# Fitting a minibinder to a polar patch on a winged-helix protein

A polar surface poses an awkward problem for a binder. Its hydroxyls, amides and charges already have water as a partner, so covering them pays only if the binder supplies replacements at the right distance and angle. The site here, on a winged helix-turn-helix transcriptional regulator from Bacillales, mixes such groups with a few hydrophobic side chains across helices, strands and loops.

Target sequence: MVTIDLDTKVKFLHGLSHKTRNQILECIKDREKTVSEIVTDMKASQSNISQHLSCLKDCGLIVGRQEGKYIYYSLRNQQVRDLLSMIDIVLADVQNDIASCKNFVQGGDC

Starting design, an 83-residue helical minibinder: MTKEEAEKVFKEMDEIADKLASLQKEGLNLEEVAKEFEEKEEEVKEILKELEENEELKEIEEKIAVDIENIEYIIEKYREENQ

Computed backbone of the complex, before any changes:
């Protein structure tokens, strides 16, 4: 298919590599939500959520839909939804190994 | 700043957001209202810093910040489409 530049792939994976961004993706997984709804659901600051939404949008993981003065955020498409589901499937298999990983637990370089 | 003064700032930003959305729905030019917002934006952001320090006004601060974010999104999108 399309050949993907490695640097681009790494930037994309860095976009996913954040706890708050993964919580946002889970929060909007089943339906679109406004910034206010996401802030309320996550009990986080608006500025923190908006920063992460910007990062997720730039990485192509989410899209905004304007309706009047409100912006509703959702996962970009079914491919992103499938990716997130596949990550969970893989983790169901290996999560104990990751939890025991000395590199993550002690702040090692992974 | 008093709660009533903060509510006035919120109402002003909310009205700008409504006006932008209305003009956009009609396919009209947004630049006059966008410039109105931009003339006030720096002052309002300074007000947000003051409101953030007051726990009683934090809810209003967040509402204003959301409106600013939505306004900026609408203006950016409009300018991208009209380049």
């Amino acid at each position: 298919m399309v050949t993907i530049d490695l640097d681009t792939k790494v930037k994309f994976l860095h976009g996913l590599s954040h706890k708050t961004r993964n919580q946002i993706l889970e929060c909007i997984k089943d339906r679109e939500k406004t910034v206010s709804e996401i802030v309320t659901d996550m009990k986080a600051s608006q500025s923190n959520i908006s920063q992460h939404l910007s990062c997720l949008k730039d990485c192509g993981l989410i899209v905004g839909r304007q309706e009047g003065k409100y912006i509703y955020y959702s996962l970009r498409n079914q491919q992103v939804r499938d990716l997130l589901s596949m990550i969970d499937i893989v983790l169901a298999d290996v999560q104990n190994d990751i939890a025991s990983c000395k590199n993550f637990v002690q702040g090692g370089d992974c | 700043m008093t709660k009533e003064e903060a509510e006035k700032v919120f109402k002003e930003m909310d009205e700008i957001a409504d006006k932008l959305a209305s003009l956009q729905k009609e396919g009209l030019n947004l630049e006059e209202v966008a410039k109105e917002f931009e003339e006030k934006e720096e002052e309002v952001k300074e007000i947000l810093k003051e409101l953030e320090e007051n726990e009683e006004l934090k809810e209003i601060e967040e509402k204003i910040a959301v409106d600013i974010e939505n306004i900026e999104y609408i203006i950016e999108k409009y300018r991208e489409e009209n380049q």

All structures and binding outcomes here are computed, and none has been measured.

Initially, the binder's helix 1 lies against target Q66, G68 and K69, while helix 3 reaches target Q46, S50, G64 and I71. Each variant is compared with the baseline, the best design so far. Residues belong to the binder unless marked as the target's.

## 1. E62→Q/E69→K/Y73→F

All three positions are in helix 3. E62 only grazes the target, E69 hydrogen-bonds to target Q46 and S50, and Y73 rests on target G64 and I71, hydrogen-bonding to the glycine's backbone.

With these edits, predicted affinity falls. No reliable bound structure emerges. The charge reversal or the missing hydroxyl could be responsible, but the effects cannot be separated.

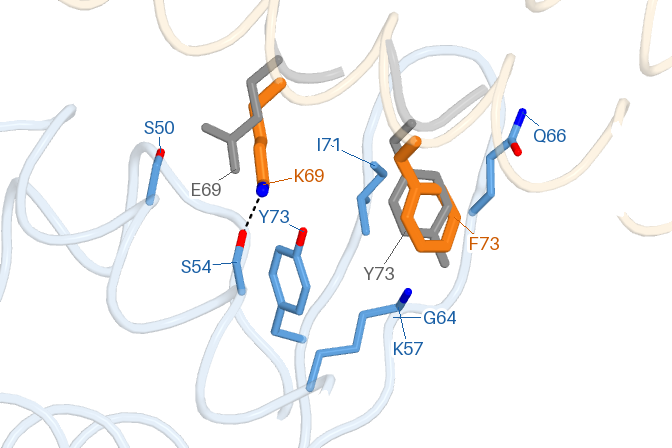
Y73→F and E69→K near target S50, G64 and I71, with old side chains gray, new ones orange and target residues blue. Each close-up shows one of several predicted models, with close polar atoms joined by dashes; the text goes by what most predictions agree on, which may be fewer bonds.

## 2. V66→D/N70→S/E76→K

In helix 3, V66 touches target Q46, and N70 contacts target I71 and hydrogen-bonds to the backbone of target K69. E76 has no steady partner.

This variant behaves as an improved binder in the predictions and becomes the baseline. D66 hydrogen-bonds to both side chain and backbone of target S36, S70 keeps the backbone bond, and K76 forms a salt bridge with target D58. Helix 2 also joins the interface through L48 and E52. The new polar pairings plausibly help, though no single edit can take the credit.

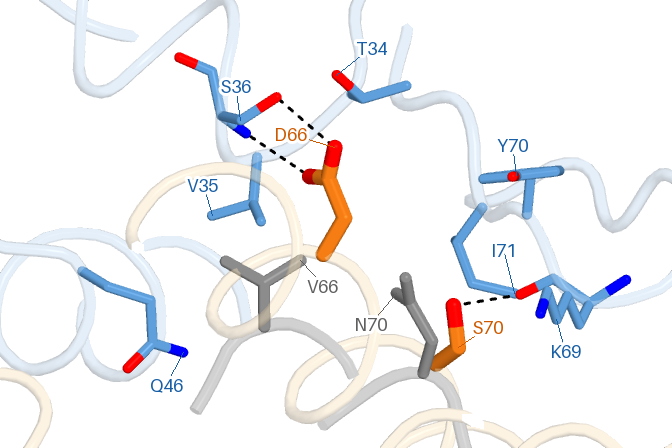
V66→D and N70→S near target S36, Q46, K69 and I71.

## 3. D14→L

D14, in helix 1, forms a salt bridge with target K69.

Given this edit, predicted binding drops. Leucine touches the lysine but cannot pair with its charge, and D18 and A21 lose their packing against it. Nonpolar contact seems a poor substitute for the salt bridge.

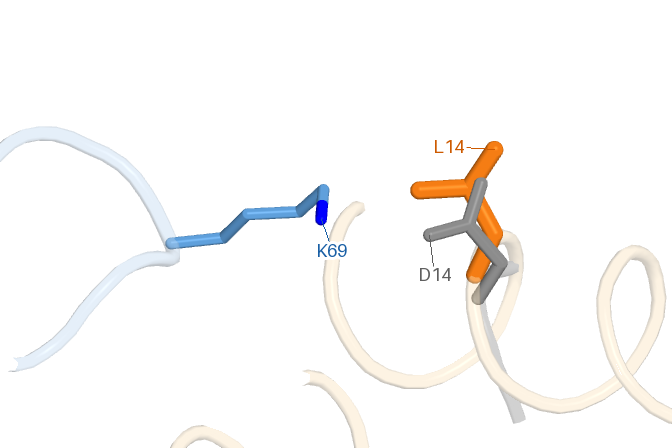
D14→L beside target K69.

## 4. E62→D/D66→N

E62 now touches target S36 and hydrogen-bonds to target T40. D66 makes its two bonds to target S36.

The modelled interface is about as good as that of the baseline, which stays in place. D62 retains the contact with target S36 but loses the T40 bond. N66 keeps both hydrogen bonds and also touches target Y70, suggesting that shape and hydrogen bonding matter more than charge at position 66.

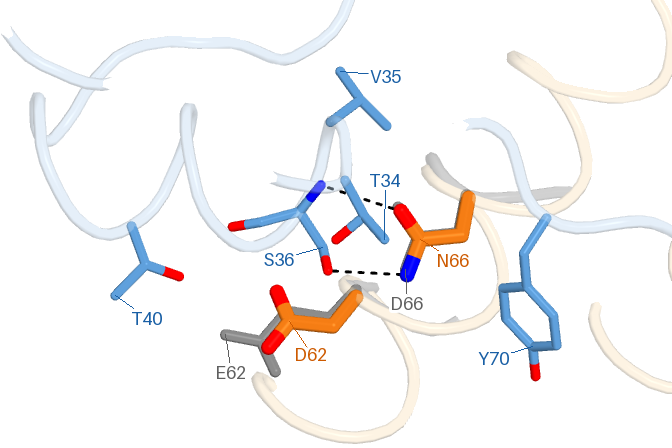
D66→N and E62→D near target S36, T40 and Y70.

## 5. Y73→W

The binder's Y73 lies against target K57, G64 and I71 and hydrogen-bonds to the G64 backbone.

Against this target, tryptophan makes for a worse predicted binder. It contacts target G64, Q66 and I71, but the hydrogen bond and the K57 contact disappear. A larger ring apparently cannot replace a well-placed hydroxyl.

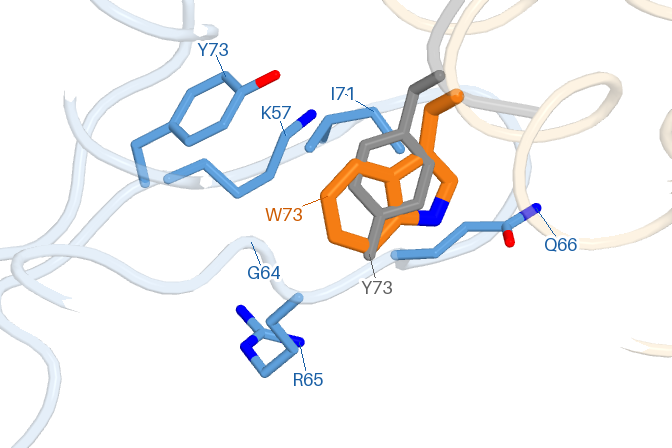
Y73→W among target K57, G64, Q66 and I71.

## 6. E69→L

E69 lies against target V35 and Y73 and hydrogen-bonds to target S50 and Y73.

With leucine here, predicted affinity falls steeply, and the binder has no dependable placement. Although target V35 is hydrophobic, the two nearby hydroxyls probably need a polar partner.

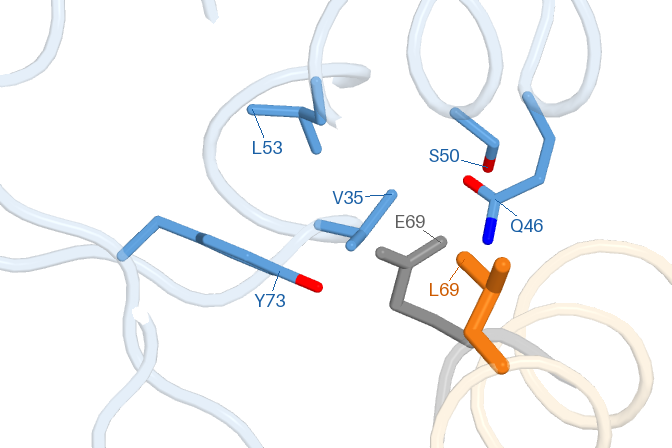
E69→L near target V35, S50 and Y73.

## 7. E61→D/D66→W

E61, in helix 3, just brushes target V39, whereas D66 is doubly bonded to target S36.

This variant is modelled as a severely compromised binder, with no convincing docked structure. A bulky indole replacing a small hydrogen-bond acceptor is the likelier cause, though neither edit is tested alone.

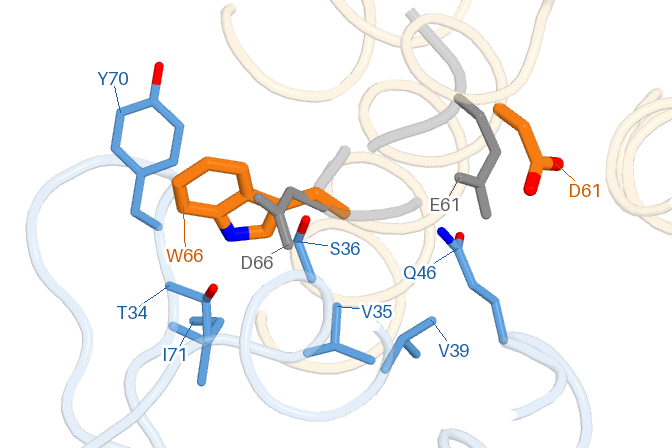
D66→W and E61→D near target S36, V39 and Q46.

## 8. Q24→H

Q24, in helix 1, hydrogen-bonds to target Q66.

Given histidine, predicted binding drops sharply. The ring hardly reaches target Q66, and elsewhere L48 and D66 lose packing contacts. Glutamine's reach and flexibility may help hold the whole binder in position.

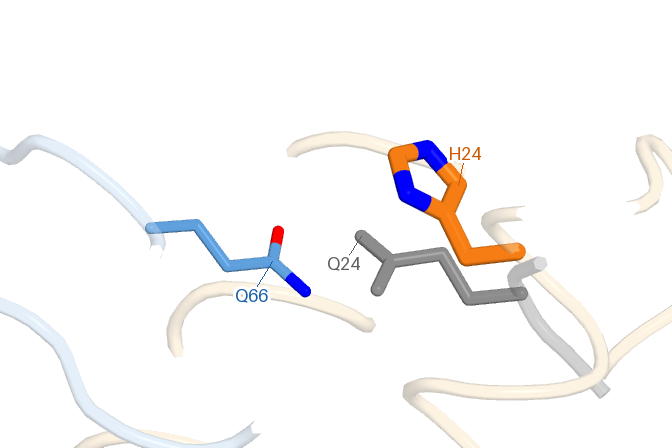
Q24→H beside target Q66.

## 9. L48→A/E69→R/S70→E

L48, in helix 2, rests on target Q46. E69 bonds to the hydroxyls of target S50 and Y73, and S70 to the backbone of target K69.

The predicted interface is much worse than the baseline's, and its geometry is uncertain. A packing side chain is trimmed, a charge reversed and a small residue enlarged, and any of these could do the damage.

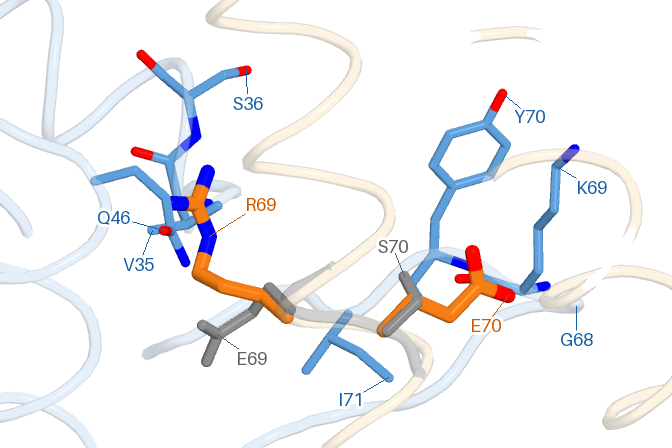
E69→R and S70→E near target V35, Q46 and K69, with the variant laid onto the earlier design's pose.

## 10. D66→T

This edit alters only D66, the hydrogen-bond partner of target S36.

Threonine makes for a far worse predicted binder. It scarcely meets target S36, and L48 and E52 lose their contacts with target S45 and Q46. Polarity alone seems insufficient: aspartate and asparagine both offer a carbonyl-type oxygen, which the shorter, branched threonine lacks.

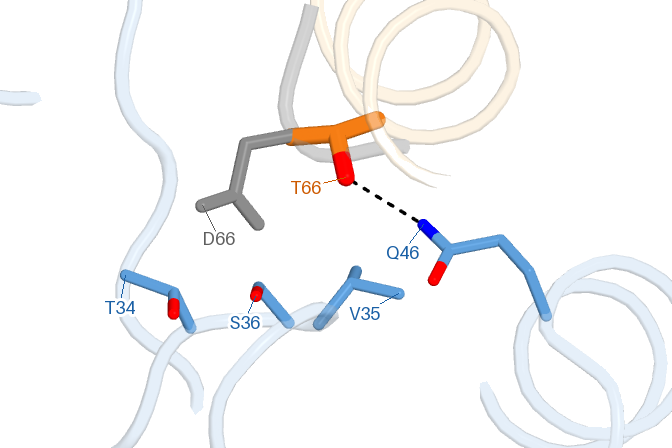
D66→T near target V35, S36 and Q46.

## 11. L48→I/D66→F/Y73→F

L48 touches target Q46, while D66 and Y73 hydrogen-bond to target S36 and G64, respectively.

With these edits, predicted affinity falls a long way, leaving no trustworthy bound structure. Neither phenylalanine can make its predecessor's hydrogen bonds, which is a likely explanation, although isoleucine may contribute too.

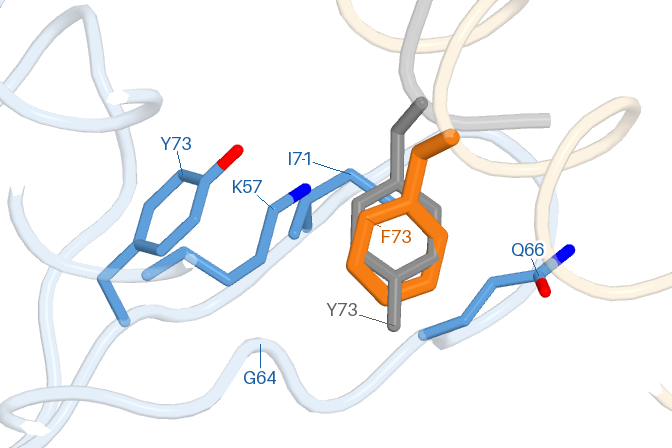
Y73→F near target K57, G64 and I71.

## 12. E62→Q/K76→R

E62 touches target S36 and hydrogen-bonds to target T40. K76 pairs with target D58.

The variant behaves as a compromised binder in the model. Q62 preserves both contacts. R76 keeps the salt bridge and adds a hydrogen bond to target S54, but brings its positive charge close to target K57. That repulsion may outweigh the new bond, though the lost charge at position 62 could also matter.

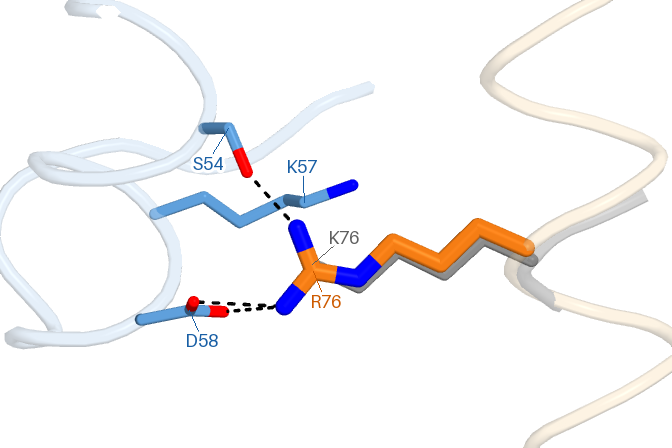
K76→R near target S54, K57 and D58.

## 13. D18→Q/E52→N

D18, in helix 1, makes a second salt bridge to target K69. E52, in helix 2, touches target S45 and hydrogen-bonds to the backbone of target Q46.

Given these edits, predicted binding drops. Neither amide finds a steady partner. A new salt bridge from D67 to target K69 apparently fails to make up for the combined losses.

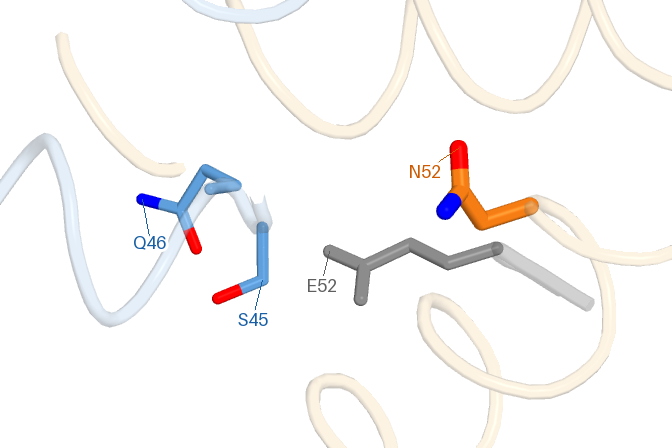
E52→N near target S45 and Q46.

## 14. A21→I

A21, in helix 1, rests its methyl group on target K69.

The predicted interface is better than the baseline's, and I21 is carried forward. Isoleucine covers target G68 as well as K69, and further packing appears at D14, D66 and E69. It probably fills space over the glycine, which has no side chain, while leaving the lysine's acidic partners in place.

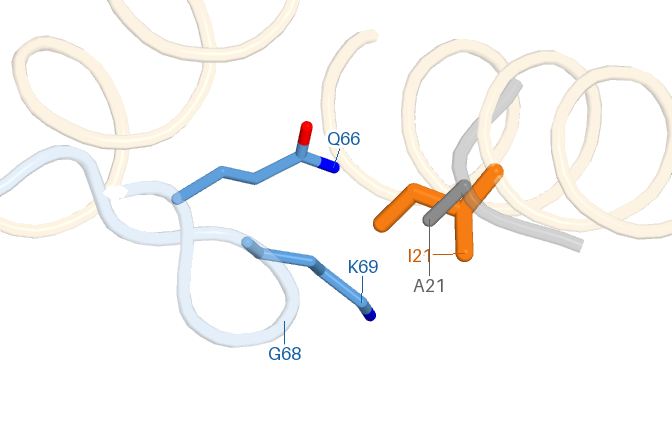
A21→I near target Q66, G68 and K69.

## 15. E69→M

E69 now lies against target V35, I71 and Y73, still hydrogen-bonding to target S50 and Y73.

Methionine makes for a much worse predicted binder. It touches target V35, S50 and Y73 but forms neither hydrogen bond, and L48 and D66 lose packing. As with leucine, covering these hydroxyls with a nonpolar side chain appears costly.

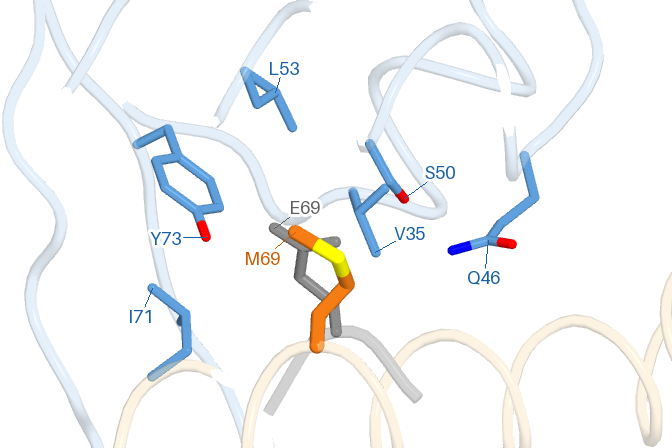
E69→M near target V35, S50, I71 and Y73.

## 16. E62→D/E69→D

Both edits shorten an acid by one carbon. E62 hydrogen-bonds to target T40, and E69 to target S50 and Y73.

With the pair, predicted affinity rises, and both edits are kept. D62 still touches target S36, while D69 contacts target V35 and retains the bond to target Y73. Their bonds to target T40 and S50 are gone, so these contacts do not explain the gain. Shorter side chains may lose less freedom on binding, but neither edit is isolated.

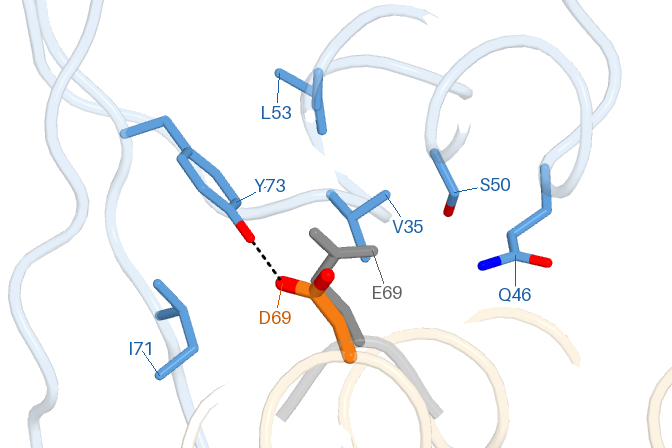
E69→D near target V35, S50 and Y73.

## The resulting design

The best design is variant 16, carrying A21→I/E62→D/V66→D/E69→D/N70→S/E76→K. It is predicted to bind far better than the start, with a confidently modelled interface.

Final sequence: MTKEEAEKVFKEMDEIADKLISLQKEGLNLEEVAKEFEEKEEEVKEILKELEENEELKEIEDKIADDIDSIEYIIKKYREENQ

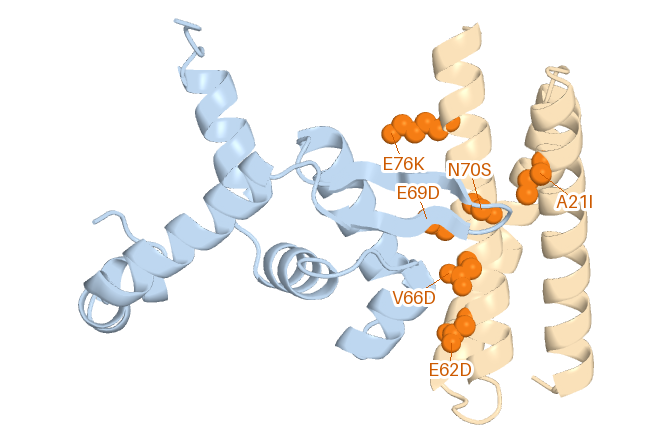
The final complex, with the target pale blue, the binder pale orange and side chains that differ from the start as orange spheres.

## What this target wants

The predictions favor precisely placed polar groups along helix 3. Position 66 suits aspartate, or apparently asparagine, bonded to target S36. Position 69 suits an acid that bonds to target Y73, and position 73 a tyrosine that reaches the backbone of target G64. With less direct evidence, they also favor serine at 70 against the target's K69 backbone, lysine at 76 opposite target D58, and aspartate at 62 beside target S36.

On helix 1, they favor acids at 14 and 18 around target K69, isoleucine at 21 over target G68 and K69, and glutamine at 24 facing target Q66. On helix 2, L48 and E52 cover target S45 and Q46, though neither is tested alone.

The predictions disfavor nonpolar residues at 14 and 69, threonine at 66, histidine at 24 and tryptophan at 73. Aromatics at 66, phenylalanine at 73, positive charge at 69 and arginine at 76 are also suspect, but appear only in combinations. Added hydrophobic bulk looks useful where it extends packing without displacing a hydrogen bond or salt bridge.